Scientist: The target is a CoA-binding domain-containing protein from unclassified Actinomycetota, with this sequence: MTSERERFWEADSYAVVGRQTSRKAYPRITYGALKDLGKTVYAVDPDGGTVEDDAAYADFAALPGPVDAAVLELPREETAAWVARAADAGVRRIWIHQMTDTPEALAEAERRGLMVIAGHCAVMYVKPGFSGHAVHRGIWKLLGKY

The starting minibinder is: GPSKEEKKRILLDIGAVLYPILMDYADDQVRFFQGDGDPEETMAALEAFKNEMRDAFRRMMEILLARIEAQ

A model of the two together, with the target as the first chain:
């Protein structure tokens, strides 16, 4: 039985929203993992620039085309605004990174009628290999939360 | 094959390796979300996340130890 969280990653195209500039930045990790899986993926980075030698886009409006879903990997105080921006761009399915699913962000998503996955880390689902994400994944599978 | 006592000892040794890895992961999540928001509210949410990871790890270990005991 495939969970809603697992089904989220079956889409063909994604926008990964967040700042890509740090070597350990979660948006860059998620972006790279989706590229490795052969997905169409765009980086939406408020600071612009590049990610993995590809262009990053300052907002959804600059994207070359629509995306099936968005992955929001932003600081807590910025998340609700980006939920609204995704909804304004017509994105109907969003992933809000664990710890950033504030009451305000969740309320905005509900008001906009979006399908929301919250309380989980995208890297747990899209990046193979041993890591802290793998330990978290193993615990979630044992506890029935995956 | 290994006795129940040996299985429990191995599981605890594995747990001792995995727990710091999980907590380092939790600390990375904390560092990623530092921004210009309310510091007190942000710290409370981050502490809640770390507590969730500790509780989840404890529950996992309890389940696995109980399974060994029930063999």
């Amino acid at each position: 039985m495939t969970s809603e969280r697992e089904r989220f990653w079956e889409a063909d195209s994604y926008a990964v929203v967040g700042r890509q500039t740090s070597r350990k930045a979660y948006p860059r990790i998620t972006y790279g993992a989706l590229k490795d899986l052969g997905k169409t993926v765009y980086a939406v980075d408020p600071d612009g620039g590049t990610v993995e030698d590809d262009a990053a886009y300052a907002d959804f409006a600059a994207l070359p085309g629509p995306v099936d879903a968005a992955v929001l990997e932003l600081p807590r105080e910025e998340t609700a605004a980006w939920v609204a921006r995704a909804a304004d761009a017509g994105v109907r399915r969003i992933w809000i990174h664990q710890m950033t699913d504030t009451p305000e962000a969740l309320a905005e998503a509900e008001r906009r009628g979006l399908m929301v996955i919250a309380g989980h880390c995208a890297v747990m689902y899209v990046k193979p290999g041993f890591s802290g994400h793998a330990v978290h994944r193993g615990i979630w599978k044992l506890l029935g939360k995956y | 094959g290994p006795s129940k006592e040996e299985k429990k000892r191995i599981l605890l040794d594995i747990g001792a390796v995995l727990y710091p890895i999980l907590m380092d992961y939790a600390d990375d999540q904390v560092r990623f979300f530092q921004g210009d928001g309310d510091p007190e509210e942000t710290m409370a949410a981050l502490e809640a996340f770390k507590n969730e990871m500790r509780d989840a790890f404890r529950r996992m270990m309890e389940i696995l130890l109980a399974r060994i005991e029930a063999q």

Colleague: Every structure and binding outcome discussed here is computed rather than measured.

Scientist: Imagine a binder that differs from the start only by Phe57→Glu. How would its affinity compare?

Colleague: Its predicted affinity is far lower, so the starting design remains our reference, the best so far. Phe57, in the binder's second helix, rests against the target's Ile139. With glutamate, no reliable binding arrangement emerges. A charge probably costs too much to bury beside that hydrophobic side chain.

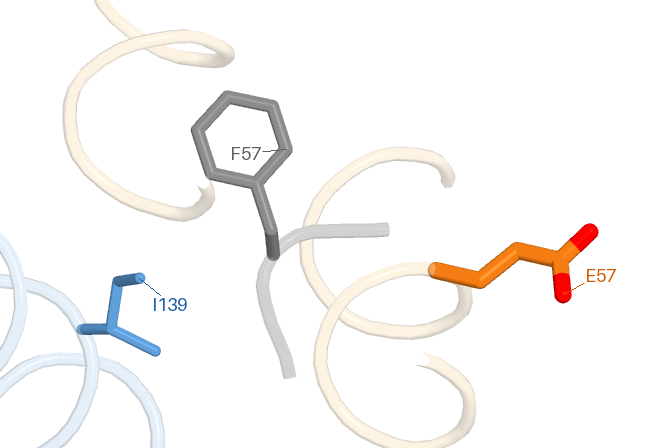
Phe57→Glu overlaid on the earlier pose near target Ile139, with the old side chain gray, the new one orange and the target blue. Only one of the repeated predictions is pictured each time, with dashes for its possible hydrogen bonds; only those that persist from model to model count as bonds in the text.

Scientist: Tell me whether the Tyr25→Gln variant gains or loses affinity.

Colleague: It gains predicted affinity and becomes the reference. In the first helix, Tyr25 hydrogen-bonds to target Gln98 and His136 and lies against Gly132, His133 and His136. Glutamine keeps only the Gly132 and His133 contacts. Elsewhere, binder Glu52 gains a salt bridge to target Lys145, while binder Gln29 loses its hydrogen bond to target Tyr26. The local contacts don't explain the gain, though a smaller side chain may let the helices settle differently.

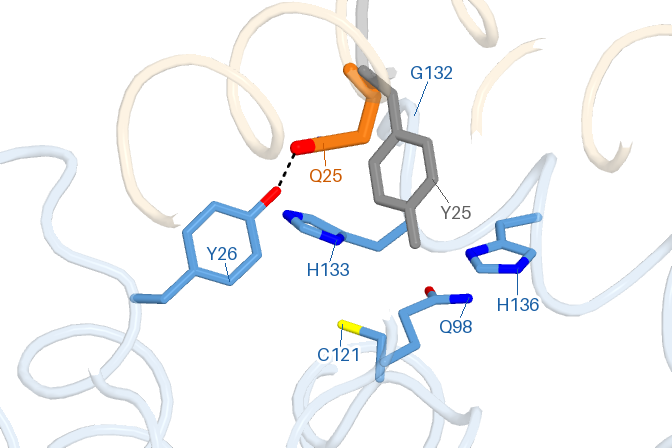
Tyr25→Gln with target Gln98, Gly132, His133 and His136.

Scientist: Characterise the effect of Phe33→Tyr on binding.

Colleague: Very unfavourable: modelled binding suffers badly, and phenylalanine stays. This first-helix ring sits among target Tyr26, Glu73, Leu74, His97, Met99 and Thr100, and its backbone hydrogen-bonds to that of target Arg76. The variant cannot be placed with confidence, which suggests that this pocket has little room for an added hydroxyl.

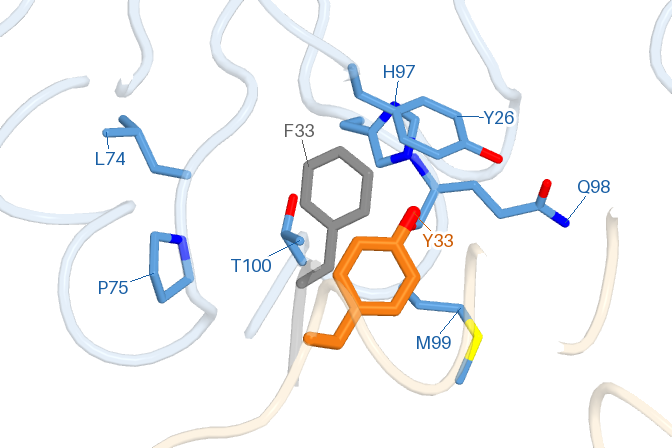
Phe33→Tyr among target Tyr26, Leu74, His97, Met99 and Thr100.

Scientist: Does Phe32→Leu help or hurt?

Colleague: It is predicted to hurt greatly, so it is dropped. Phe32, also in the first helix, covers target Ala25, Tyr26 and Pro27. With leucine, the binder's position becomes uncertain. Leucine is still hydrophobic, so I infer that this target loop favours the reach and flat face of a ring.

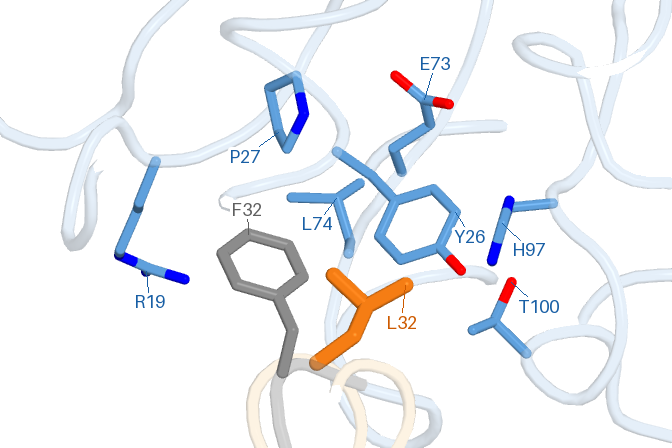
Phe32→Leu beside target Arg19, Tyr26, Pro27 and Glu73.

Scientist: Is Asp13→Glu/Gln25→Tyr/Gln34→Asn expected to keep, gain or lose binding?

Colleague: It is expected to lose a great deal, and the reference stands. Position 13, in the first helix, has no lasting target contact either way. Tyr25 recovers its hydrogen bonds to target Gln98 and His136, and Asn34, in the binder's loop, leans on target Arg76, which glutamine only grazes. However, binder Leu18, Phe33 and Asp36 lose contacts with target Val135, Met99 and Glu77, respectively. Undoing the earlier gain at 25 probably contributes, but the three effects can't be separated.

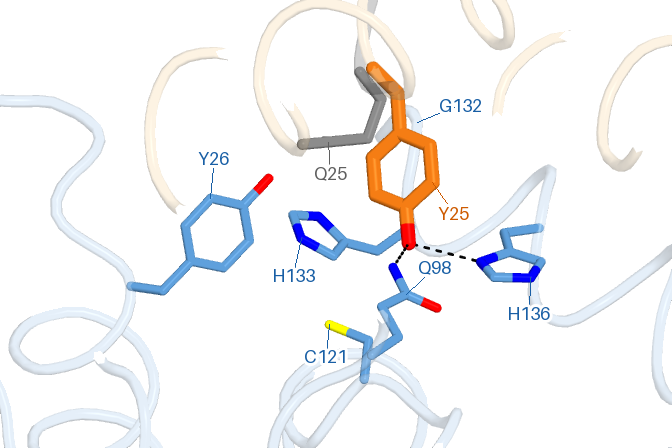
Gln25→Tyr with target Gln98, Gly132, His133 and His136.

Scientist: Suppose the only change is Leu22→Glu. How would affinity compare?

Colleague: Computed affinity is far lower than the reference's, so leucine stays. From the first helix, Leu22 meets Val135, His136 and Ile139 on a target helix. Glutamate adds a hydrogen bond to His136 but loses Ile139, and binder Gln25 and Glu52 part from target His133 and Trp140. The new bond apparently cannot repay the cost of stripping water from a carboxylate.

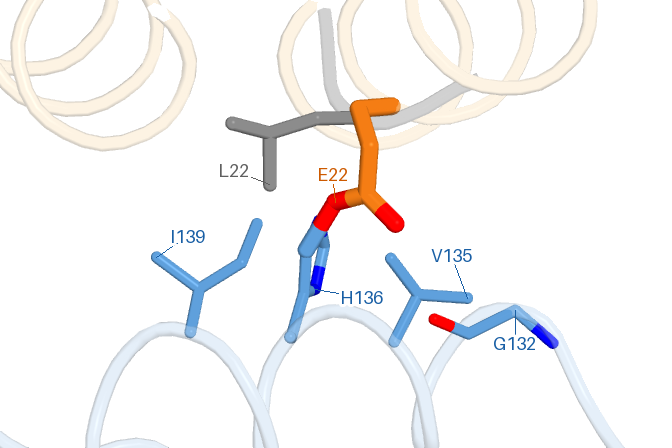
Leu22→Glu facing target Gly132, Val135, His136 and Ile139.

Scientist: Does Phe32→Tyr/Phe49→Asn/Phe57→Trp gain or lose affinity?

Colleague: It loses heavily in the predictions and is set aside. No dependable complex emerges. The substitutions alter three contacts at once: Phe32 with the target's Tyr26 loop, and the second helix's Phe49 with target Gln98 and Met99 and Phe57 with target Ile139. Asparagine removes hydrophobic surface and tryptophan adds bulk, but no single substitution can be blamed.

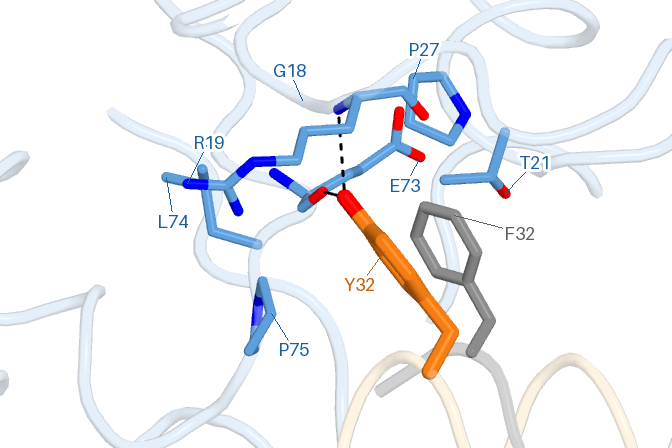
Phe32→Tyr near target Arg19, Pro27, Glu73 and Leu74.

Scientist: How would you characterise Gln29→Met?

Colleague: Strongly unfavourable for predicted binding, so glutamine is retained. In the first helix, Gln29 touches target Tyr26 and hydrogen-bonds to target His97. Methionine is similar in size but lacks the amide, and the variant has no well-defined placement. This spot seems to need a polar partner.

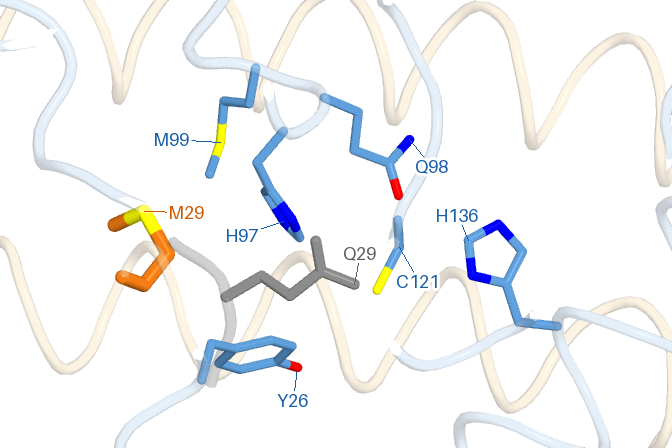
Gln29→Met overlaid on the earlier pose, with target Tyr26, His97, Gln98 and Met99.

Scientist: Does Phe49→Ser help or hurt?

Colleague: It hurts modelled binding severely and is not kept. Phe49 lies across target Gln98 and Met99, and with serine it is unclear how the binder would sit. A small polar side chain presumably leaves that surface uncovered, which could apply to the earlier asparagine too.

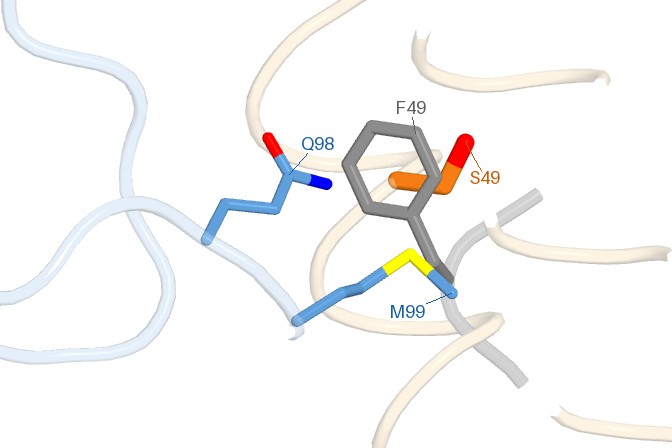
Phe49→Ser beside target Gln98 and Met99.

Scientist: Should I expect Ile21→Leu/Gln34→Asn/Glu52→Trp to keep, gain or lose binding?

Colleague: Expect a large loss, which leaves the reference unchanged. In the reference, first-helix Ile21 touches target Phe130, Gln34 skims target Arg76 and Glu77, and second-helix Glu52 meets target Trp140 and pairs with target Lys145. Tryptophan cannot form that salt bridge, but with three substitutions and no trustworthy structure, the cause remains open.

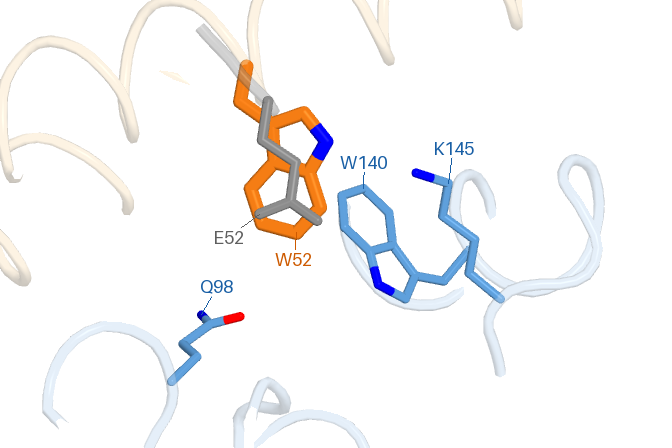
Glu52→Trp with target Gln98, Trp140 and Lys145.

Scientist: Picture the reference with just Leu46→Tyr. How does its affinity compare?

Colleague: Predicted affinity is roughly unchanged, so Leu46 stays. Either side chain reaches target Met99 from the second helix. Binder Gly37 gains a backbone hydrogen bond to target Glu77 and binder Ala45 meets target Arg76, while binder Phe33 loses its backbone bond to Arg76. These shifts may simply cancel.

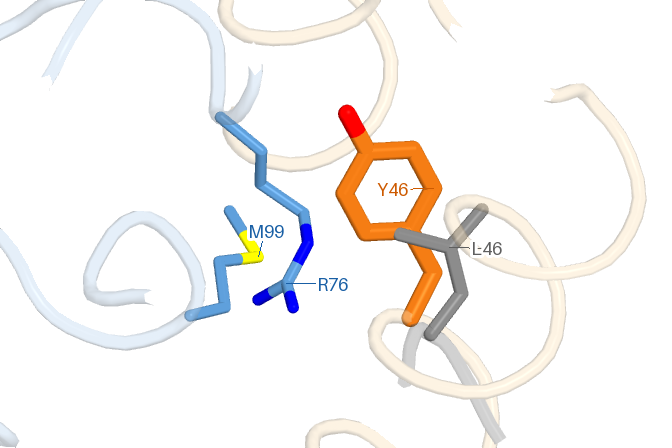
Leu46→Tyr near target Arg76 and Met99.

Scientist: Tell me whether Leu18→Arg/Leu46→Phe/Phe49→Tyr gains or loses affinity.

Colleague: It loses much of its computed affinity, and none of these is carried forward. The binder finds no convincing fit. Leu18, in the first helix, normally contacts target Phe130 and Val135, an unpromising setting for a charge. The other substitutions add a ring and a hydroxyl near target Met99, where crowding is possible. Their separate effects are unknown.

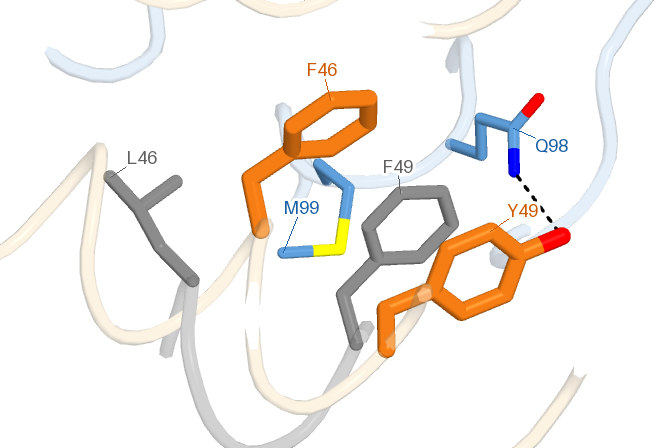
Leu46→Phe/Phe49→Tyr beside target Gln98 and Met99.

Scientist: Characterise the effect of Gln34→Ile.

Colleague: Unfavourable: predicted binding suffers, so Gln34 remains. Glutamine only brushes target Arg76 and Glu77, whereas isoleucine settles against Arg76 and Met99. Meanwhile, binder Asp36 loses its backbone hydrogen bond to target Glu77, and binder Leu46 loses Met99. The branched side chain may make its contacts at its neighbours' expense.

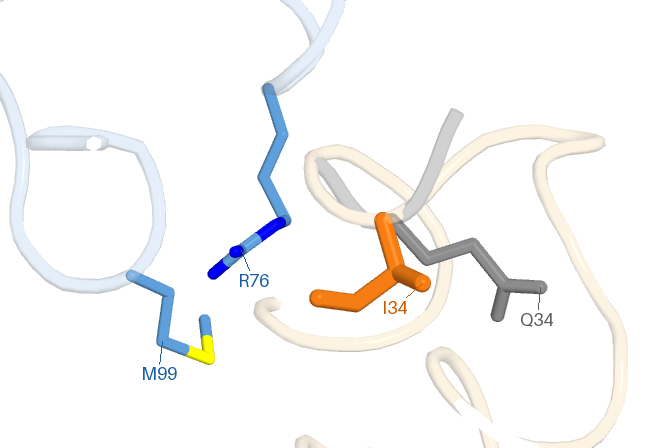
Gln34→Ile with target Arg76 and Met99.

Scientist: Does Leu22→Phe help or hurt?

Colleague: It helps greatly in the predictions, and this variant becomes the reference. Phenylalanine meets the same target residues as leucine: Val135, His136 and Ile139. The larger ring probably covers this mostly nonpolar patch more fully, consistent with glutamate's poor showing. Nearby, binder Gln25 trades target His133 for His136 and a backbone hydrogen bond to Tyr26, and binder Gln29 reaches target Gln98. Binder Glu52 and Met53 lose touch with target Trp140 and His136.

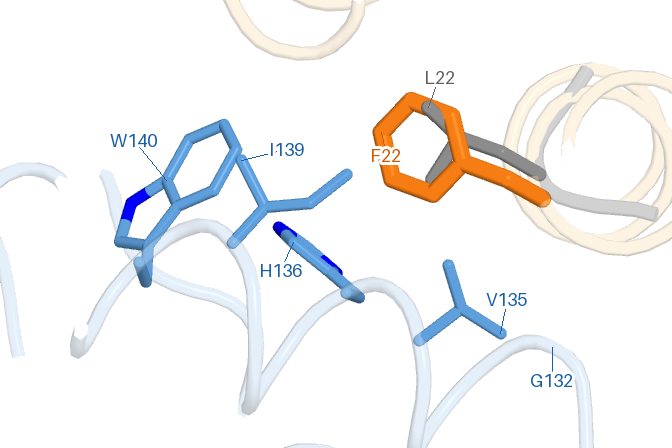
Leu22→Phe facing target Val135, His136, Ile139 and Trp140.

Scientist: Is Asp28→Leu/Phe33→Met/Glu52→Arg likely to keep, gain or lose binding?

Colleague: It is predicted to lose binding sharply, so the reference holds. Asp28, in the first helix, hardly reaches target Lys24 and Tyr26. Methionine takes the ring out of Phe33's pocket, and arginine puts a positive charge where Glu52 pairs with target Lys145. Either could be costly, but the modelled complex is too uncertain to apportion blame.

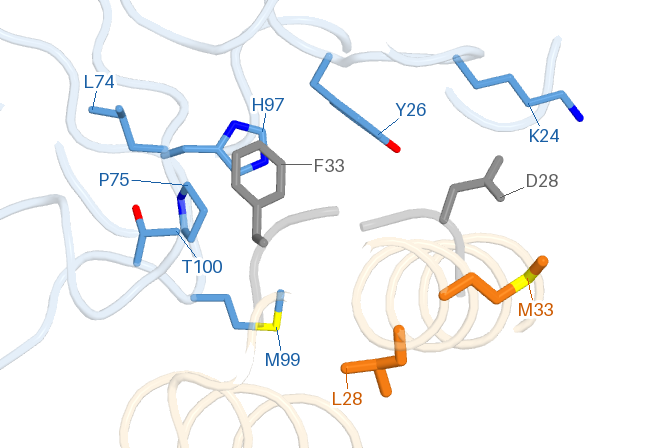
Asp28→Leu/Phe33→Met overlaid on the earlier pose, with target Lys24, Tyr26, Leu74, His97 and Met99.

Scientist: Imagine Phe33→Tyr alone, now that the reference carries Phe22. How would affinity compare?

Colleague: Modelled affinity is lower than the reference's, and Phe33 stays. Tyrosine hydrogen-bonds to target Arg76 and touches Arg76 and Met99, but gives up the rest of the pocket. Binder Phe32 shifts toward target Glu73 and His97, and binder Gln29 loses its hydrogen bond to His97. Both tyrosine variants suggest that the pocket accommodates a hydroxyl poorly.

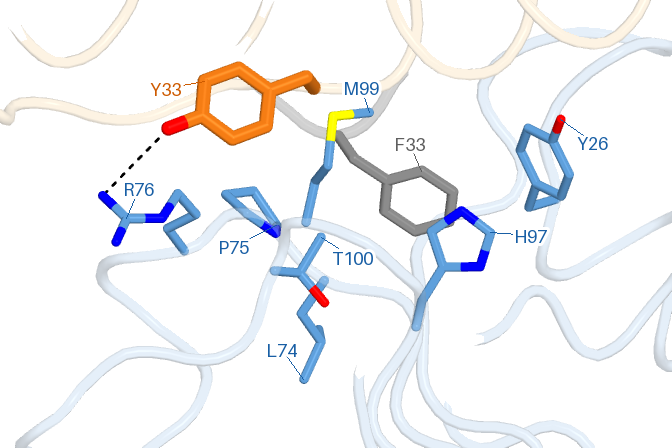
Phe33→Tyr among target Tyr26, Leu74, Arg76, His97 and Met99.

Scientist: Does Phe32→Tyr/Gly35→Ser/Arg59→Glu gain or lose affinity?

Colleague: It gains predicted affinity, and all three substitutions enter the reference. Tyr32 keeps target Tyr26 and Pro27, exchanges Ala25 for Arg19, and hydrogen-bonds to the backbones of target Arg19 and Glu73. In the binder's loop, Gly35 grazes target Pro75 and Glu77, while serine makes no stable contact. In the second helix, Glu59 still touches target Leu143 but removes a positive charge near target Lys145. Elsewhere, binder Thr42 gains a hydrogen bond to target Arg76, while binder Gln25 and Gln29 lose theirs to target Tyr26 and Gln98. The new bonds and reduced repulsion are both plausible causes, but neither is isolated.

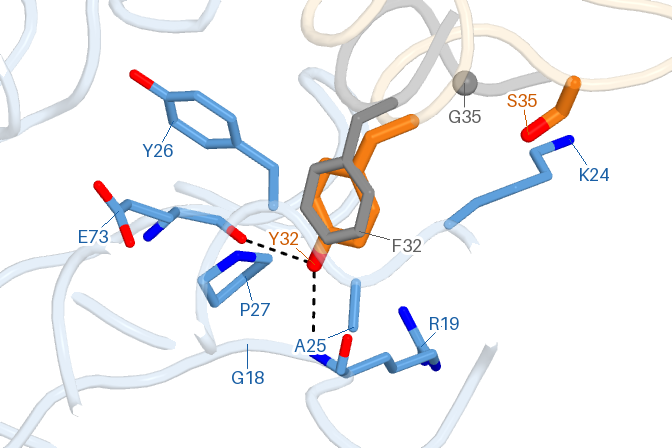
Phe32→Tyr/Gly35→Ser with target Arg19, Tyr26, Pro27 and Glu73.

Scientist: Which design is best overall?

Colleague: The one carrying Leu22→Phe/Tyr25→Gln/Phe32→Tyr/Gly35→Ser/Arg59→Glu, which is predicted to bind far better than the start, with a confidently modelled interface: GPSKEEKKRILLDIGAVLYPIFMDQADDQVRYFQSDGDPEETMAALEAFKNEMRDAFREMMEILLARIEAQ

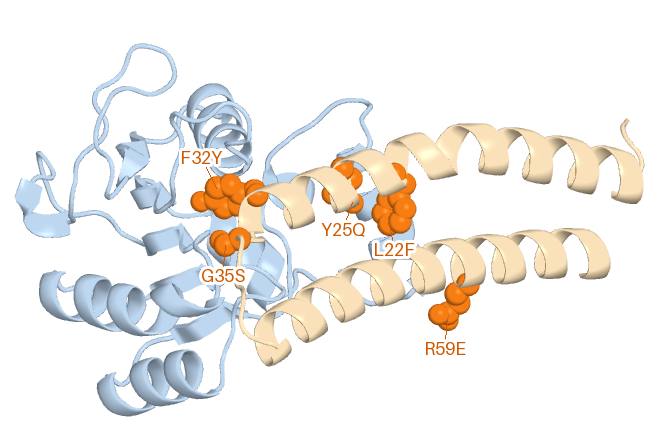
The whole final complex, with the target pale blue, the binder pale orange and the side chains that differ from the start as orange spheres.

Scientist: What does this target want from a binder?

Colleague: The predictions favour well-fitted aromatic rings: binder Phe22 and Phe57 on the target helix bearing Ile139, Phe33 in the pocket around target Leu74 and His97, and Phe49 over target Gln98 and Met99. Binder position 32 also appears to need a ring, and tyrosine there can reach the target's backbone. Binder Leu18, Ile21, Met53, Met60, Ile63 and Leu64 extend the hydrophobic contact across target Phe130, Trp140 and Leu142.

Among the binder's polar residues, the predictions favour glutamine over tyrosine at 25, and Gln29 as a partner for target His97. Glutamates at 52 and 59 seem suited to the region around target Lys145, though that evidence comes from combined substitutions. The predictions argue against a negative charge at 22 or 57, methionine at 29, leucine at 32, a hydroxyl on the ring at 33, isoleucine at 34 and a small polar residue at 49.